Designing a nanobody against a PTS EIIB type-4 domain

The target is a PTS EIIB type-4 domain-containing protein from the Terrabacteria group. The site combines a largely hydrophobic helix with neighbouring loops that mix charged, polar and aliphatic side chains.

Target sequence: MIKLVRLDERLIHGQVAIKWSRQLGINRIVVVNTEASKDIVIQKSLLMASPPNVKVAIKDIESSIKLLNDSRIDSVDVLVIVSEINDLLRITREVKGIQKINIGNYGRIAEKQSDLQRKSYARNLYLYDSEKAMLKEVVETNVPVFYQTIPDDPSVKLSELLKIGEKND

Starting nanobody: QVQLQESGGGLVQAGGSLRLSCAASGSTSGIVAMGWYRQAPGKEREFVAAIINGVFTFYRDSVKGRFTISRDNAKNTVYLQMNSLKPEDTAVYYCAALDNTEYRRRRYWGQGTQVTVSS

This is the structural model for those sequences.
Amino acid sequence: MIKLVRLDERLIHGQVAIKWSRQLGINRIVVVNTEASKDIVIQKSLLMASPPNVKVAIKDIESSIKLLNDSRIDSVDVLVIVSEINDLLRITREVKGIQKINIGNYGRIAEKQSDLQRKSYARNLYLYDSEKAMLKEVVETNVPVFYQTIPDDPSVKLSELLKIGEKND
Amino acid sequence: QVQLQESGGGLVQAGGSLRLSCAASGSTSGIVAMGWYRQAPGKEREFVAAIINGVFTFYRDSVKGRFTISRDNAKNTVYLQMNSLKPEDTAVYYCAALDNTEYRRRRYWGQGTQVTVSS
């Protein structure tokens, strides 16, 4: 079962991954990141930060979609972590059986030398207008989408945080 | 921002030794790993050795027992001691640092240093 798909630019980091894995009863993590899928140093660093007794797979977007649509996923409890909004959108479109989508951490460190500035929507959520438009598409699925950095924090519907569906949107 | 400066490359006969150095400067507090990659002409860049969290080391199989990565904690410097060098070790060697500060993961590269092993 795909218990949660989480957007987090840090991928797996210590206490956050442990808390989510315990809250959801996770026994598998799928990290969706092309650079990490090709680099042993990044892979080892992510594995060392992973919760104990949780098996971790590190895949690019294509391999991740194939894995997540395999019927054997129904017999395990999966946390999916993505670092890019484009990958989140593709997973939302192309992966079946997602129970919930979480926005945990994105966009606070802007790309240098861009004339565009991200707007702040929460303490750990900064978006260009183009990125907000992609998250609107994610919200418009039947899958619940919420902003929450750790399980102890208040959960906020992403539609409310981004003011999707309001006339003054 | 992290800047990396390599040194210690050169020409050596097979069976010889070299020691590479990589000094990190700038915003170094978020570095979680440092290591070495190499690229021979016409080949893709490949992993050689790394040290993670300043303590965990690991190596490409073909260099195990010949190469040793180490760190000088006081200077934000990593070293690659290369012993029993072979012509196959000829490449440009790149230092890399993996930064995982609070909000985003980044990788930084040095400019590279040439290692040439003659038969």
């Amino acid at each position: 079962m795909i218990k949660l798909v989480r957007l987090d630019e840090r991928l797996i980091h210590g206490q956050v991954a442990i808390k989510w894995s315990r809250q959801l009863g996770i026994n598998r993590i799928v990290v969706v990141n092309t650079e990490a899928s090709k680099d042993i140093v990044i892979q080892k660093s992510l594995l060392m930060a992973s919760p104990p007794n949780v098996k971790v797979a590190i895949k690019d977007i294509e391999s991740s979609i194939k894995l997540l649509n395999d019927s054997r996923i129904d017999s395990v409890d999966v946390l999916v972590i993505v670092s890019e909004i484009n990958d989140l959108l593709r997973i939302t479109r192309e992966v079946k059986g997602i129970q919930k989508i979480n926005i945990g951490n994105y966009g606070r460190i802007a790309e240098k030398q861009s004339d565009l500035q991200r707007k702040s929507y929460a303490r750990n959520l900064y978006l260009y207008d183009s990125e907000k438009a992609m998250l609107k598409e994610v919200v418009e699925t039947n899958v619940p989408v919420f902003y929450q950095t750790i399980p102890d924090d208040p959960s906020v519907k992403l539609s409310e945080l981004l003011k999707i569906g309001e006339k003054n949107d | 921002q992290v800047q990396l400066q390599e040194s210690g490359g050169g020409l050596v006969q097979a069976g010889g030794s070299l020691r590479l150095s990589c000094a990190a400067s700038g915003s170094t507090s978020g570095i979680v790993a440092m290591g070495w990659y190499r690229q021979a002409p016409g080949k893709e860049r490949e992993f050689v050795a790394a040290i993670i969290n300043g303590v965990f080391t690991f190596y490409r199989d073909s260099v195990k027992g010949r190469f040793t990565i180490s760190r000088d904690n006081a200077k934000n410097t990593v070293y690659l001691q290369m012993n029993s060098l072979k012509p196959e070790d000829t490449a440009v060697y790149y230092c890399a640092a993996l930064d995982n500060t609070e909000y985003r993961r980044r990788r930084y590269w040095g400019q590279g240093t040439q290692v040439t092993v003659s038969s």

Numbering runs sequentially along each chain and follows no antibody scheme. The binder's framework and CDR2 meet the target helix around Ile40 to Met48, while CDR3 also reaches the target loops around Arg10 and Ile109. All structures and binding effects here are computed, not measured, and may be mistaken. Each trial mutates the template, meaning the best design so far, and is compared with it.

1. What does R104Q in CDR3 do to binding? Predicted binding is essentially unaltered. The binder's Arg104 lies against target Glu9 and Ile109, and glutamine keeps only the Ile109 contact. Binder Tyr103 also loses its hydrogen bond to target Arg108. Neither that bond nor the positive charge at 104 seems essential, but with nothing gained, the starting design remains the template.

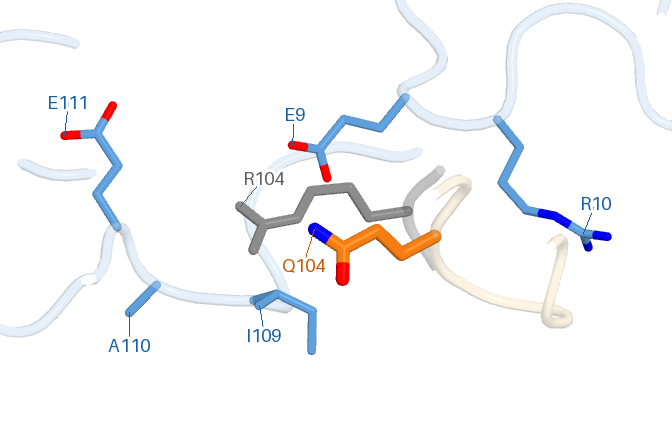
R104Q beside target Glu9, Arg10 and Ile109, with the old side chain gray, the new one orange and target residues blue. These views use one predicted model apiece and draw its polar contacts as dashes; only those that persist from model to model count as bonds in the text.

2. In which direction does N100W shift affinity? Downward, by prediction. Asn100 in CDR3 hydrogen-bonds to target Arg10, whereas tryptophan rests on target Ile42. Binder Arg105 gains a salt bridge to target Glu84, but binder Tyr103 loses its hydrogen bonds to target Asn105 and Arg108. The bulky ring probably shifts CDR3 away from its polar partners, and the mutation is dropped.

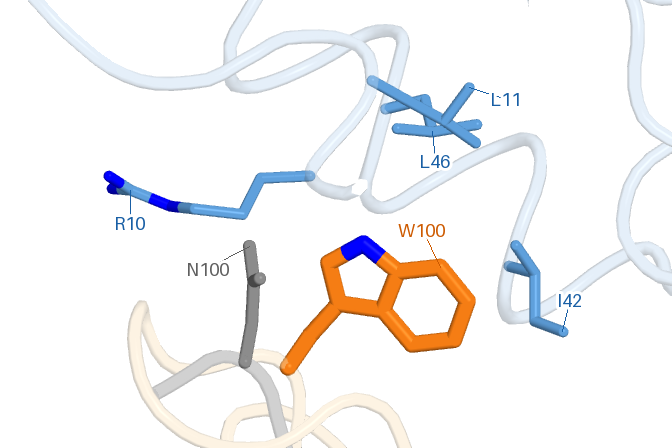
N100W with target Arg10, Leu11, Ile42 and Leu46.

3. Does F58H/N100R/T101I/R105Q cost us anything in binding? Yes, a great deal is predicted to be lost. Binder His58 lacks phenylalanine's contact with target Val41, and Gln105 moves from target Leu11 to Ile42. Binder Arg100 gives up the hydrogen bond to target Arg10, which Ile101, like threonine, only grazes. The backbone bonds of binder Glu102 and Tyr103 go too. Adding positive charge near a target arginine may contribute, though no mutation can be singled out. The template stays.

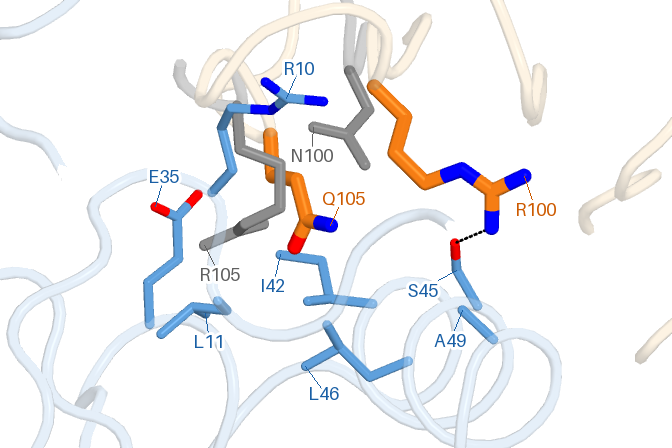
R105Q and N100R among target Arg10, Leu11, Ile42 and Ser45.

4. After T101A, does the binder hold the target more or less avidly? Less avidly, the model suggests. Both threonine and alanine hardly reach target Arg10, so direct contact does not explain the drop. Binder Tyr103, however, loses its hydrogen bonds to target Asn105 and Arg108 and its contact with Ile109. Position 101 may help shape the loop, and threonine is retained.

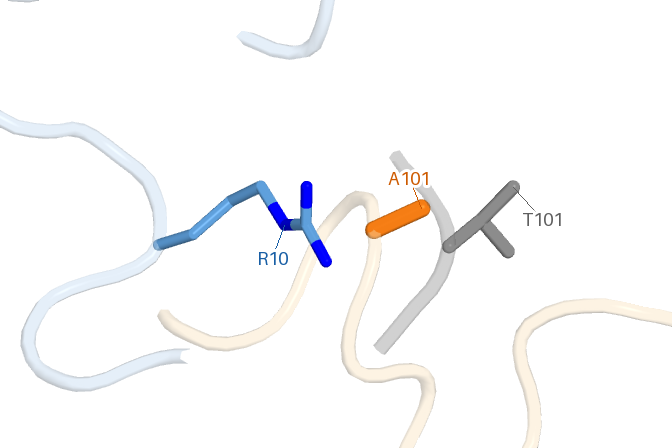
T101A next to target Arg10.

5. Is N53Y/N100Y/Y103E/R104W a poorer binder than the template? Yes, it is predicted to be far poorer. Binder Tyr53 settles on target Met48, and Trp104 hydrogen-bonds to the target's Glu9 backbone while spreading onto Arg10, Leu11 and Ile42. Yet binder Tyr100 trades the bond to target Arg10 for contact with Ser45, and Glu103 loses tyrosine's hold on target Asn105, Arg108 and Ile109. The added aromatic surface apparently cannot repay those losses, and the set is discarded.

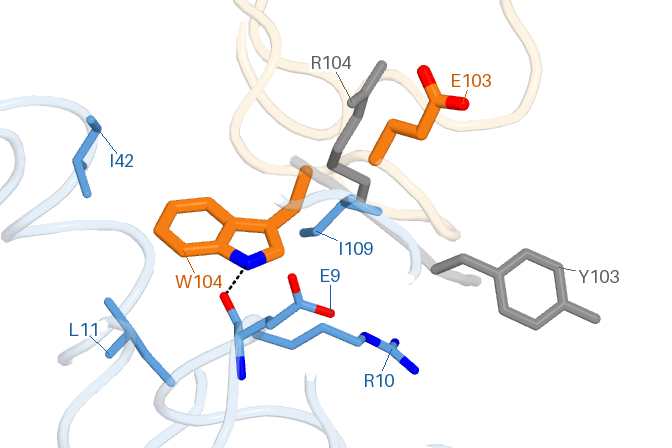
R104W and Y103E near target Glu9, Arg10 and Ile109, with the old binder laid onto the new pose.

6. What is the consequence of Y103F for binding? Computed binding stays about the same. Removing the hydroxyl ends the hydrogen bond to target Arg108, but the ring still lies against Arg108 and Ile109, and the backbone bond to target Asn105 survives. The ring therefore seems to matter more than its hydroxyl. The template keeps tyrosine.

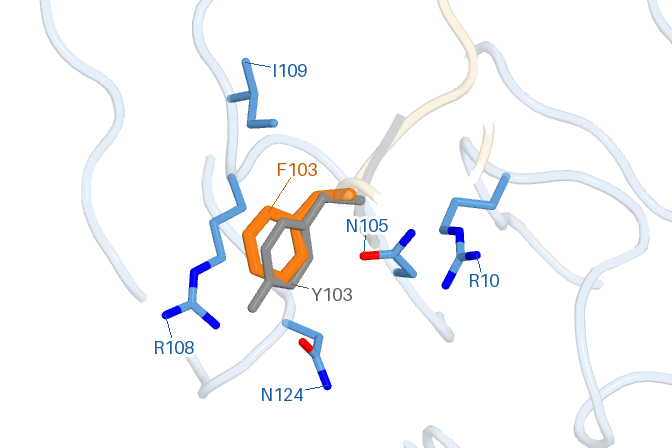
Y103F with target Asn105, Arg108 and Ile109.

7. Which way does Y103I move affinity? It is expected to drop. Isoleucine only brushes target Arg108 and Ile109, where tyrosine sits snugly, and the backbone bond to target Asn105 disappears. Binder Arg104 and Arg107 also slip off target Glu9 and Ile42, respectively. Hydrophobicity alone appears insufficient here: a short, branched chain lacks the reach and flat face of a ring. Tyrosine stays.

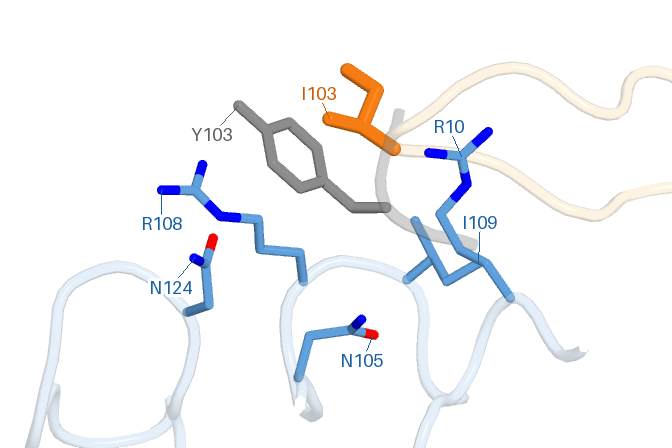
Y103I with target Arg10, Asn105, Arg108 and Ile109.

8. Is there a price in binding for A33I/F58M/L98H/R107K? Yes, predicted binding falls. Binder Ile33 gains packing against target Val41 and Ser45, while Met58 and His98 keep their predecessors' partners on the helix. Binder Lys107 retains the salt bridge to target Asp39 but loses Glu35 and Ile42. Farther off, the binder's backbone bonds to target Arg10 and Asn105 vanish. CDR3 may be seated less well, though the responsible mutation is unclear, and none is kept.

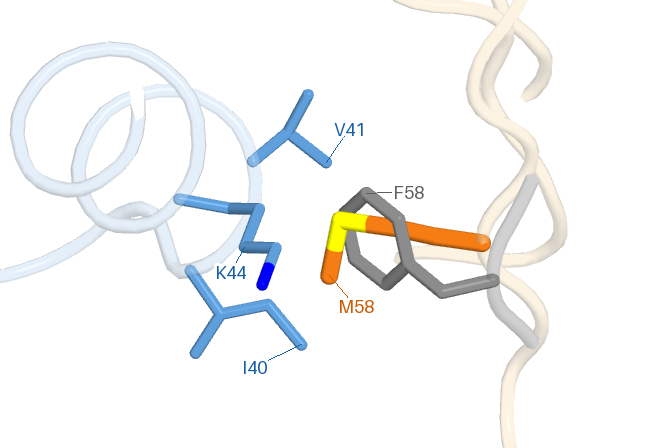
F58M against target Ile40, Val41 and Lys44.

9. With T101W, is the target bound more or less tightly? Less tightly, according to the prediction. Tryptophan makes real contact with target Arg10, which threonine scarcely touches, but binder Glu102 and Tyr103 lose their backbone bonds to target Arg10 and Asn105. Making room for the indole probably distorts the loop, so the template is left alone.

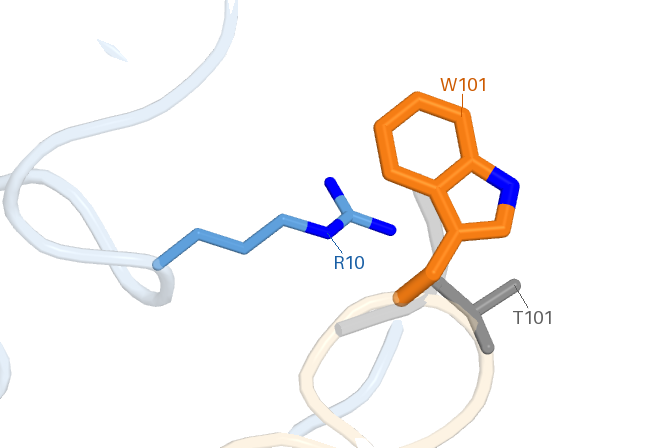
T101W beside target Arg10.

10. Does R105L make a poorer binder than the template? No, it is modelled as a better one. The binder's Arg105 leans on target Leu11, whereas Leu105 forms a backbone-to-backbone hydrogen bond with target Glu9. Binder Asn100 adds a bond to the backbone of target Arg10. Since the new bonds do not involve leucine's side chain, its benefit is probably indirect, letting CDR3 settle against the target loop. R105L joins the template.

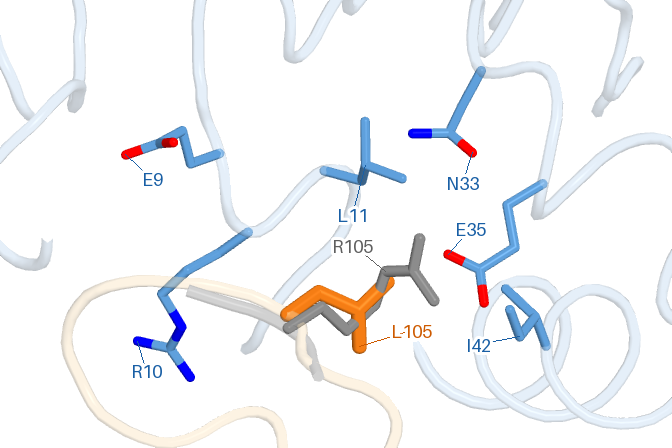
R105L among target Glu9, Arg10, Leu11 and Ile42.

11. How does R107M affect binding? It enhances predicted binding. In the current template, Arg107 forms a salt bridge with target Asp39 and touches Ile42. Methionine keeps only the Ile42 contact, so the contacts alone do not explain the gain. An exposed salt bridge often contributes little, and a flexible nonpolar chain may suit the hydrophobic helix better. R107M is carried forward alongside R105L.

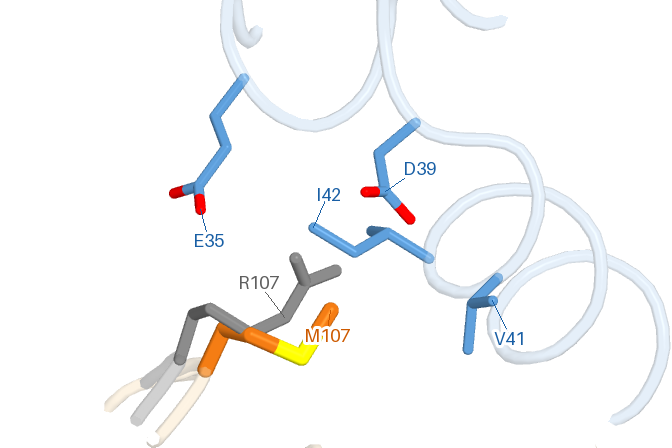
R107M with target Glu35, Asp39, Val41 and Ile42.

12. Where does A50Y/N53W/N100Y/T101W send affinity? Sharply downward in the prediction, with no reliable bound arrangement from which to read new contacts. In the template, Ala50 sits against target Val41 and Asn100 is hydrogen-bonded to target Arg10, while Asn53 and Thr101 merely skim the surface. Large aromatics at all these positions plausibly crowd the interface while removing a polar anchor. The set is rejected.

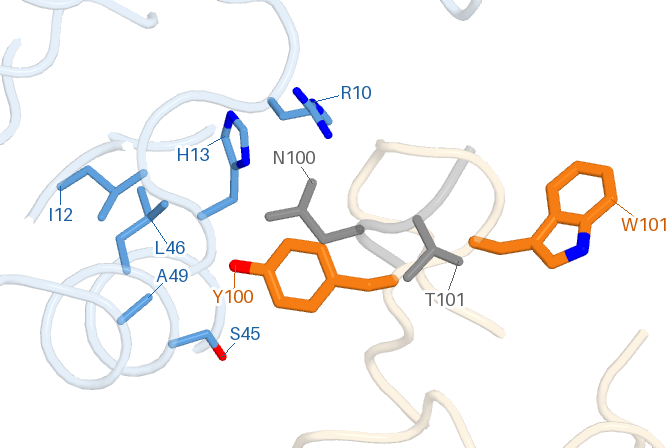
N100Y and T101W with target Arg10, Ile12, His13 and Leu46.

13. Do we give up any binding with I52P/L98P/Y103R/L105R? Yes, the predicted loss is large, and the binder cannot be placed on the target with confidence. The mutations replace Ile52, which covers target Lys44, Ser45 and Met48, and Leu98, which meets target Ile42. They also remove the ring at 103 and undo R105L. Prolines could further distort the backbone, but the individual effects cannot be separated. The template is unchanged.

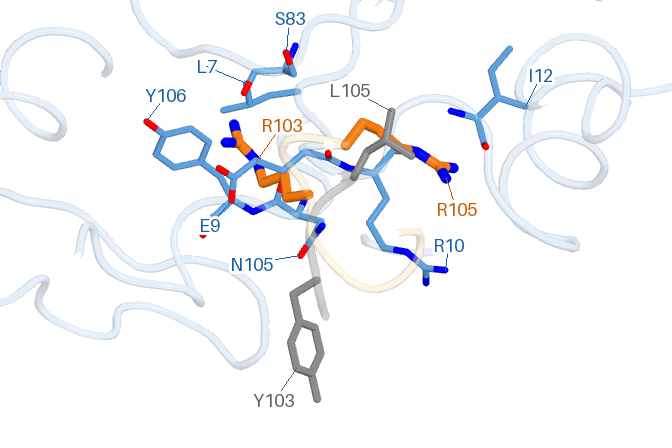
L105R and Y103R near target Glu9, Arg10 and Asn105, with the variant laid onto the earlier design's pose.

14. After G30S/F58L/N100H/T101N, does the binder grip more or less avidly? More avidly, the model indicates. Where binder Asn100 engages only target Arg10, histidine hydrogen-bonds to the backbones of Arg10 and Ile12 and rests against His13. Binder Asn101 adds a backbone bond to target His13 that threonine lacks. Binder Leu58 touches target Ile40, replacing phenylalanine's contact with Lys44, and binder Asn53 now meets target Met48. Position 30 has no steady contact before or after. Wider hydrogen bonding along the target loop is a plausible cause, though no mutation is tested alone. All four enter the template.

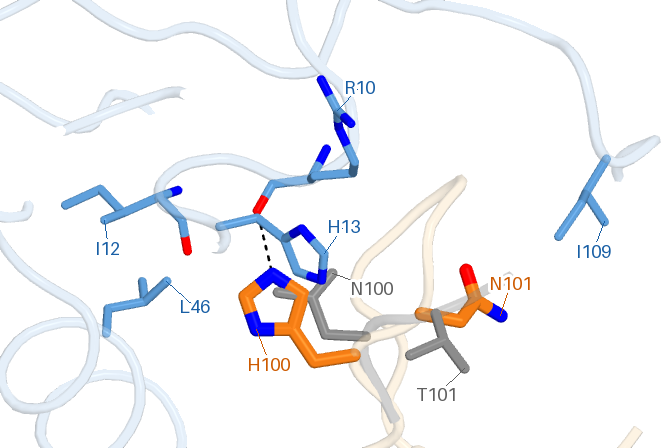
N100H and T101N with target Arg10, Ile12 and His13.

15. Is the N101W variant a weaker binder than the template? Yes, much weaker by prediction. The backbone bond from binder Asn101 to target His13 is lost, and tryptophan makes only glancing contact with target Arg10 and His13. As in trial 9, this part of CDR3 seems unable to accommodate so large a ring while keeping its hydrogen bonds. Asparagine stays.

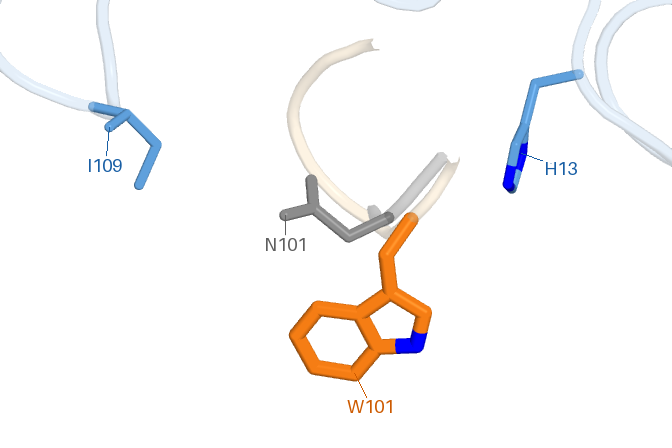
N101W with target His13 and Ile109.

16. What does Y103W mean for binding? Little or no change is predicted. Like tyrosine, tryptophan lies against target Arg108 and Ile109 and preserves the backbone bond to target Asn105. This position evidently has room for a larger aromatic, but the extra surface finds no new partner, and the template keeps Tyr103.

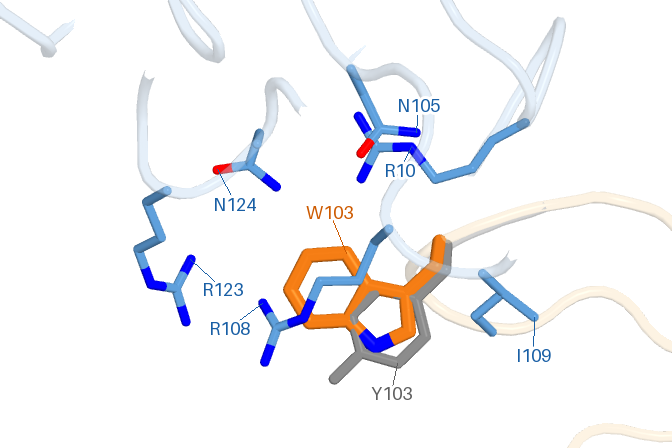
Y103W near target Asn105, Arg108, Ile109 and Asn124.

17. Does R104K push affinity up or down? Neither, as modelled affinity is about level. Lysine keeps arginine's contacts with target Glu9 and Ile109 and adds a salt bridge to Glu9, while binder Glu102 gains a backbone bond to target Arg10. These additions bring no clear benefit, perhaps because they replace equally good bonds to water. Arg104 remains.

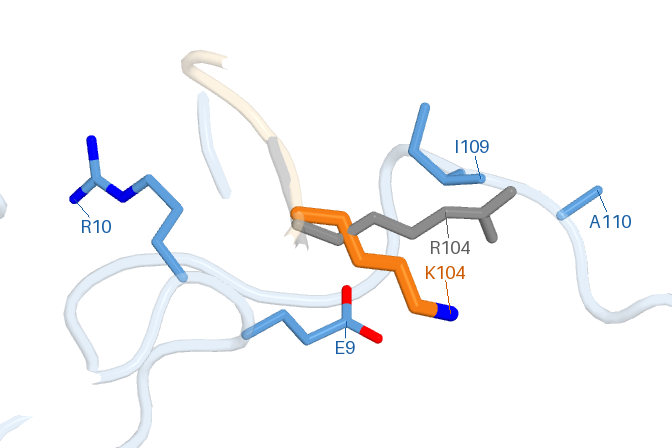
R104K beside target Glu9, Arg10 and Ile109.

18. Does Y103F cost any binding on the present template? No, predicted binding holds. Phenylalanine reproduces tyrosine's packing on target Arg108 and Ile109 and its backbone bond to target Asn105. The hydroxyl again looks dispensable, even with the surrounding loop changed, and the template stands.

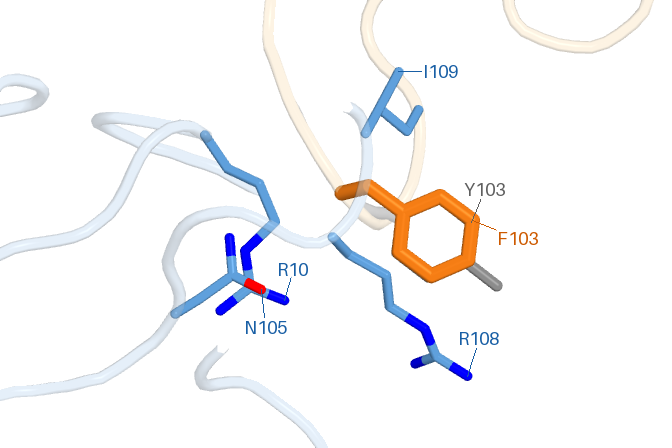
Y103F among target Arg10, Asn105, Arg108 and Ile109.

The best design overall comes from trial 14 and carries G30S/F58L/N100H/T101N/R105L/R107M. It is predicted to bind far better than the starting nanobody, and its interface is modelled with confidence.

Final sequence: QVQLQESGGGLVQAGGSLRLSCAASGSTSSIVAMGWYRQAPGKEREFVAAIINGVFTLYRDSVKGRFTISRDNAKNTVYLQMNSLKPEDTAVYYCAALDHNEYRLRMYWGQGTQVTVSS

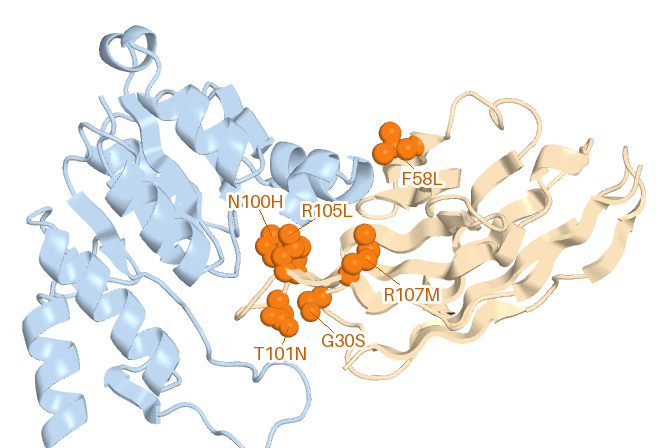
The final complex, with the target pale blue, the binder pale orange and the side chains that differ from the start as orange spheres.

Against the target helix, the predictions favor a mostly nonpolar binder surface. Binder Phe47, Ala50, Ile52, Phe56 and Leu58 cover target Ile40, Val41 and Met48, while binder Leu98 and Met107 meet target Ile42. Methionine at 107 is preferred to arginine despite the lost salt bridge. At the edge of this patch, binder Tyr37 hydrogen-bonds to target Asp39.

Against the target loop from Glu9 to His13, they favor a CDR3 that makes backbone hydrogen bonds. Leucine at binder position 105 helps on its own, while the polar His100 and Asn101 are supported as part of a group. Position 103 calls for an aromatic ring against target Arg108 and Ile109, with tyrosine, phenylalanine and tryptophan about equal. Position 104 accepts arginine, lysine or glutamine.

The predictions disfavor tryptophan at binder positions 100 and 101, alanine at 101 and isoleucine at 103, as well as the combinations that introduce several large aromatics or put prolines at contact positions. Above all, they favor keeping CDR3 hydrogen-bonded to the target loops over adding bulk for extra contact.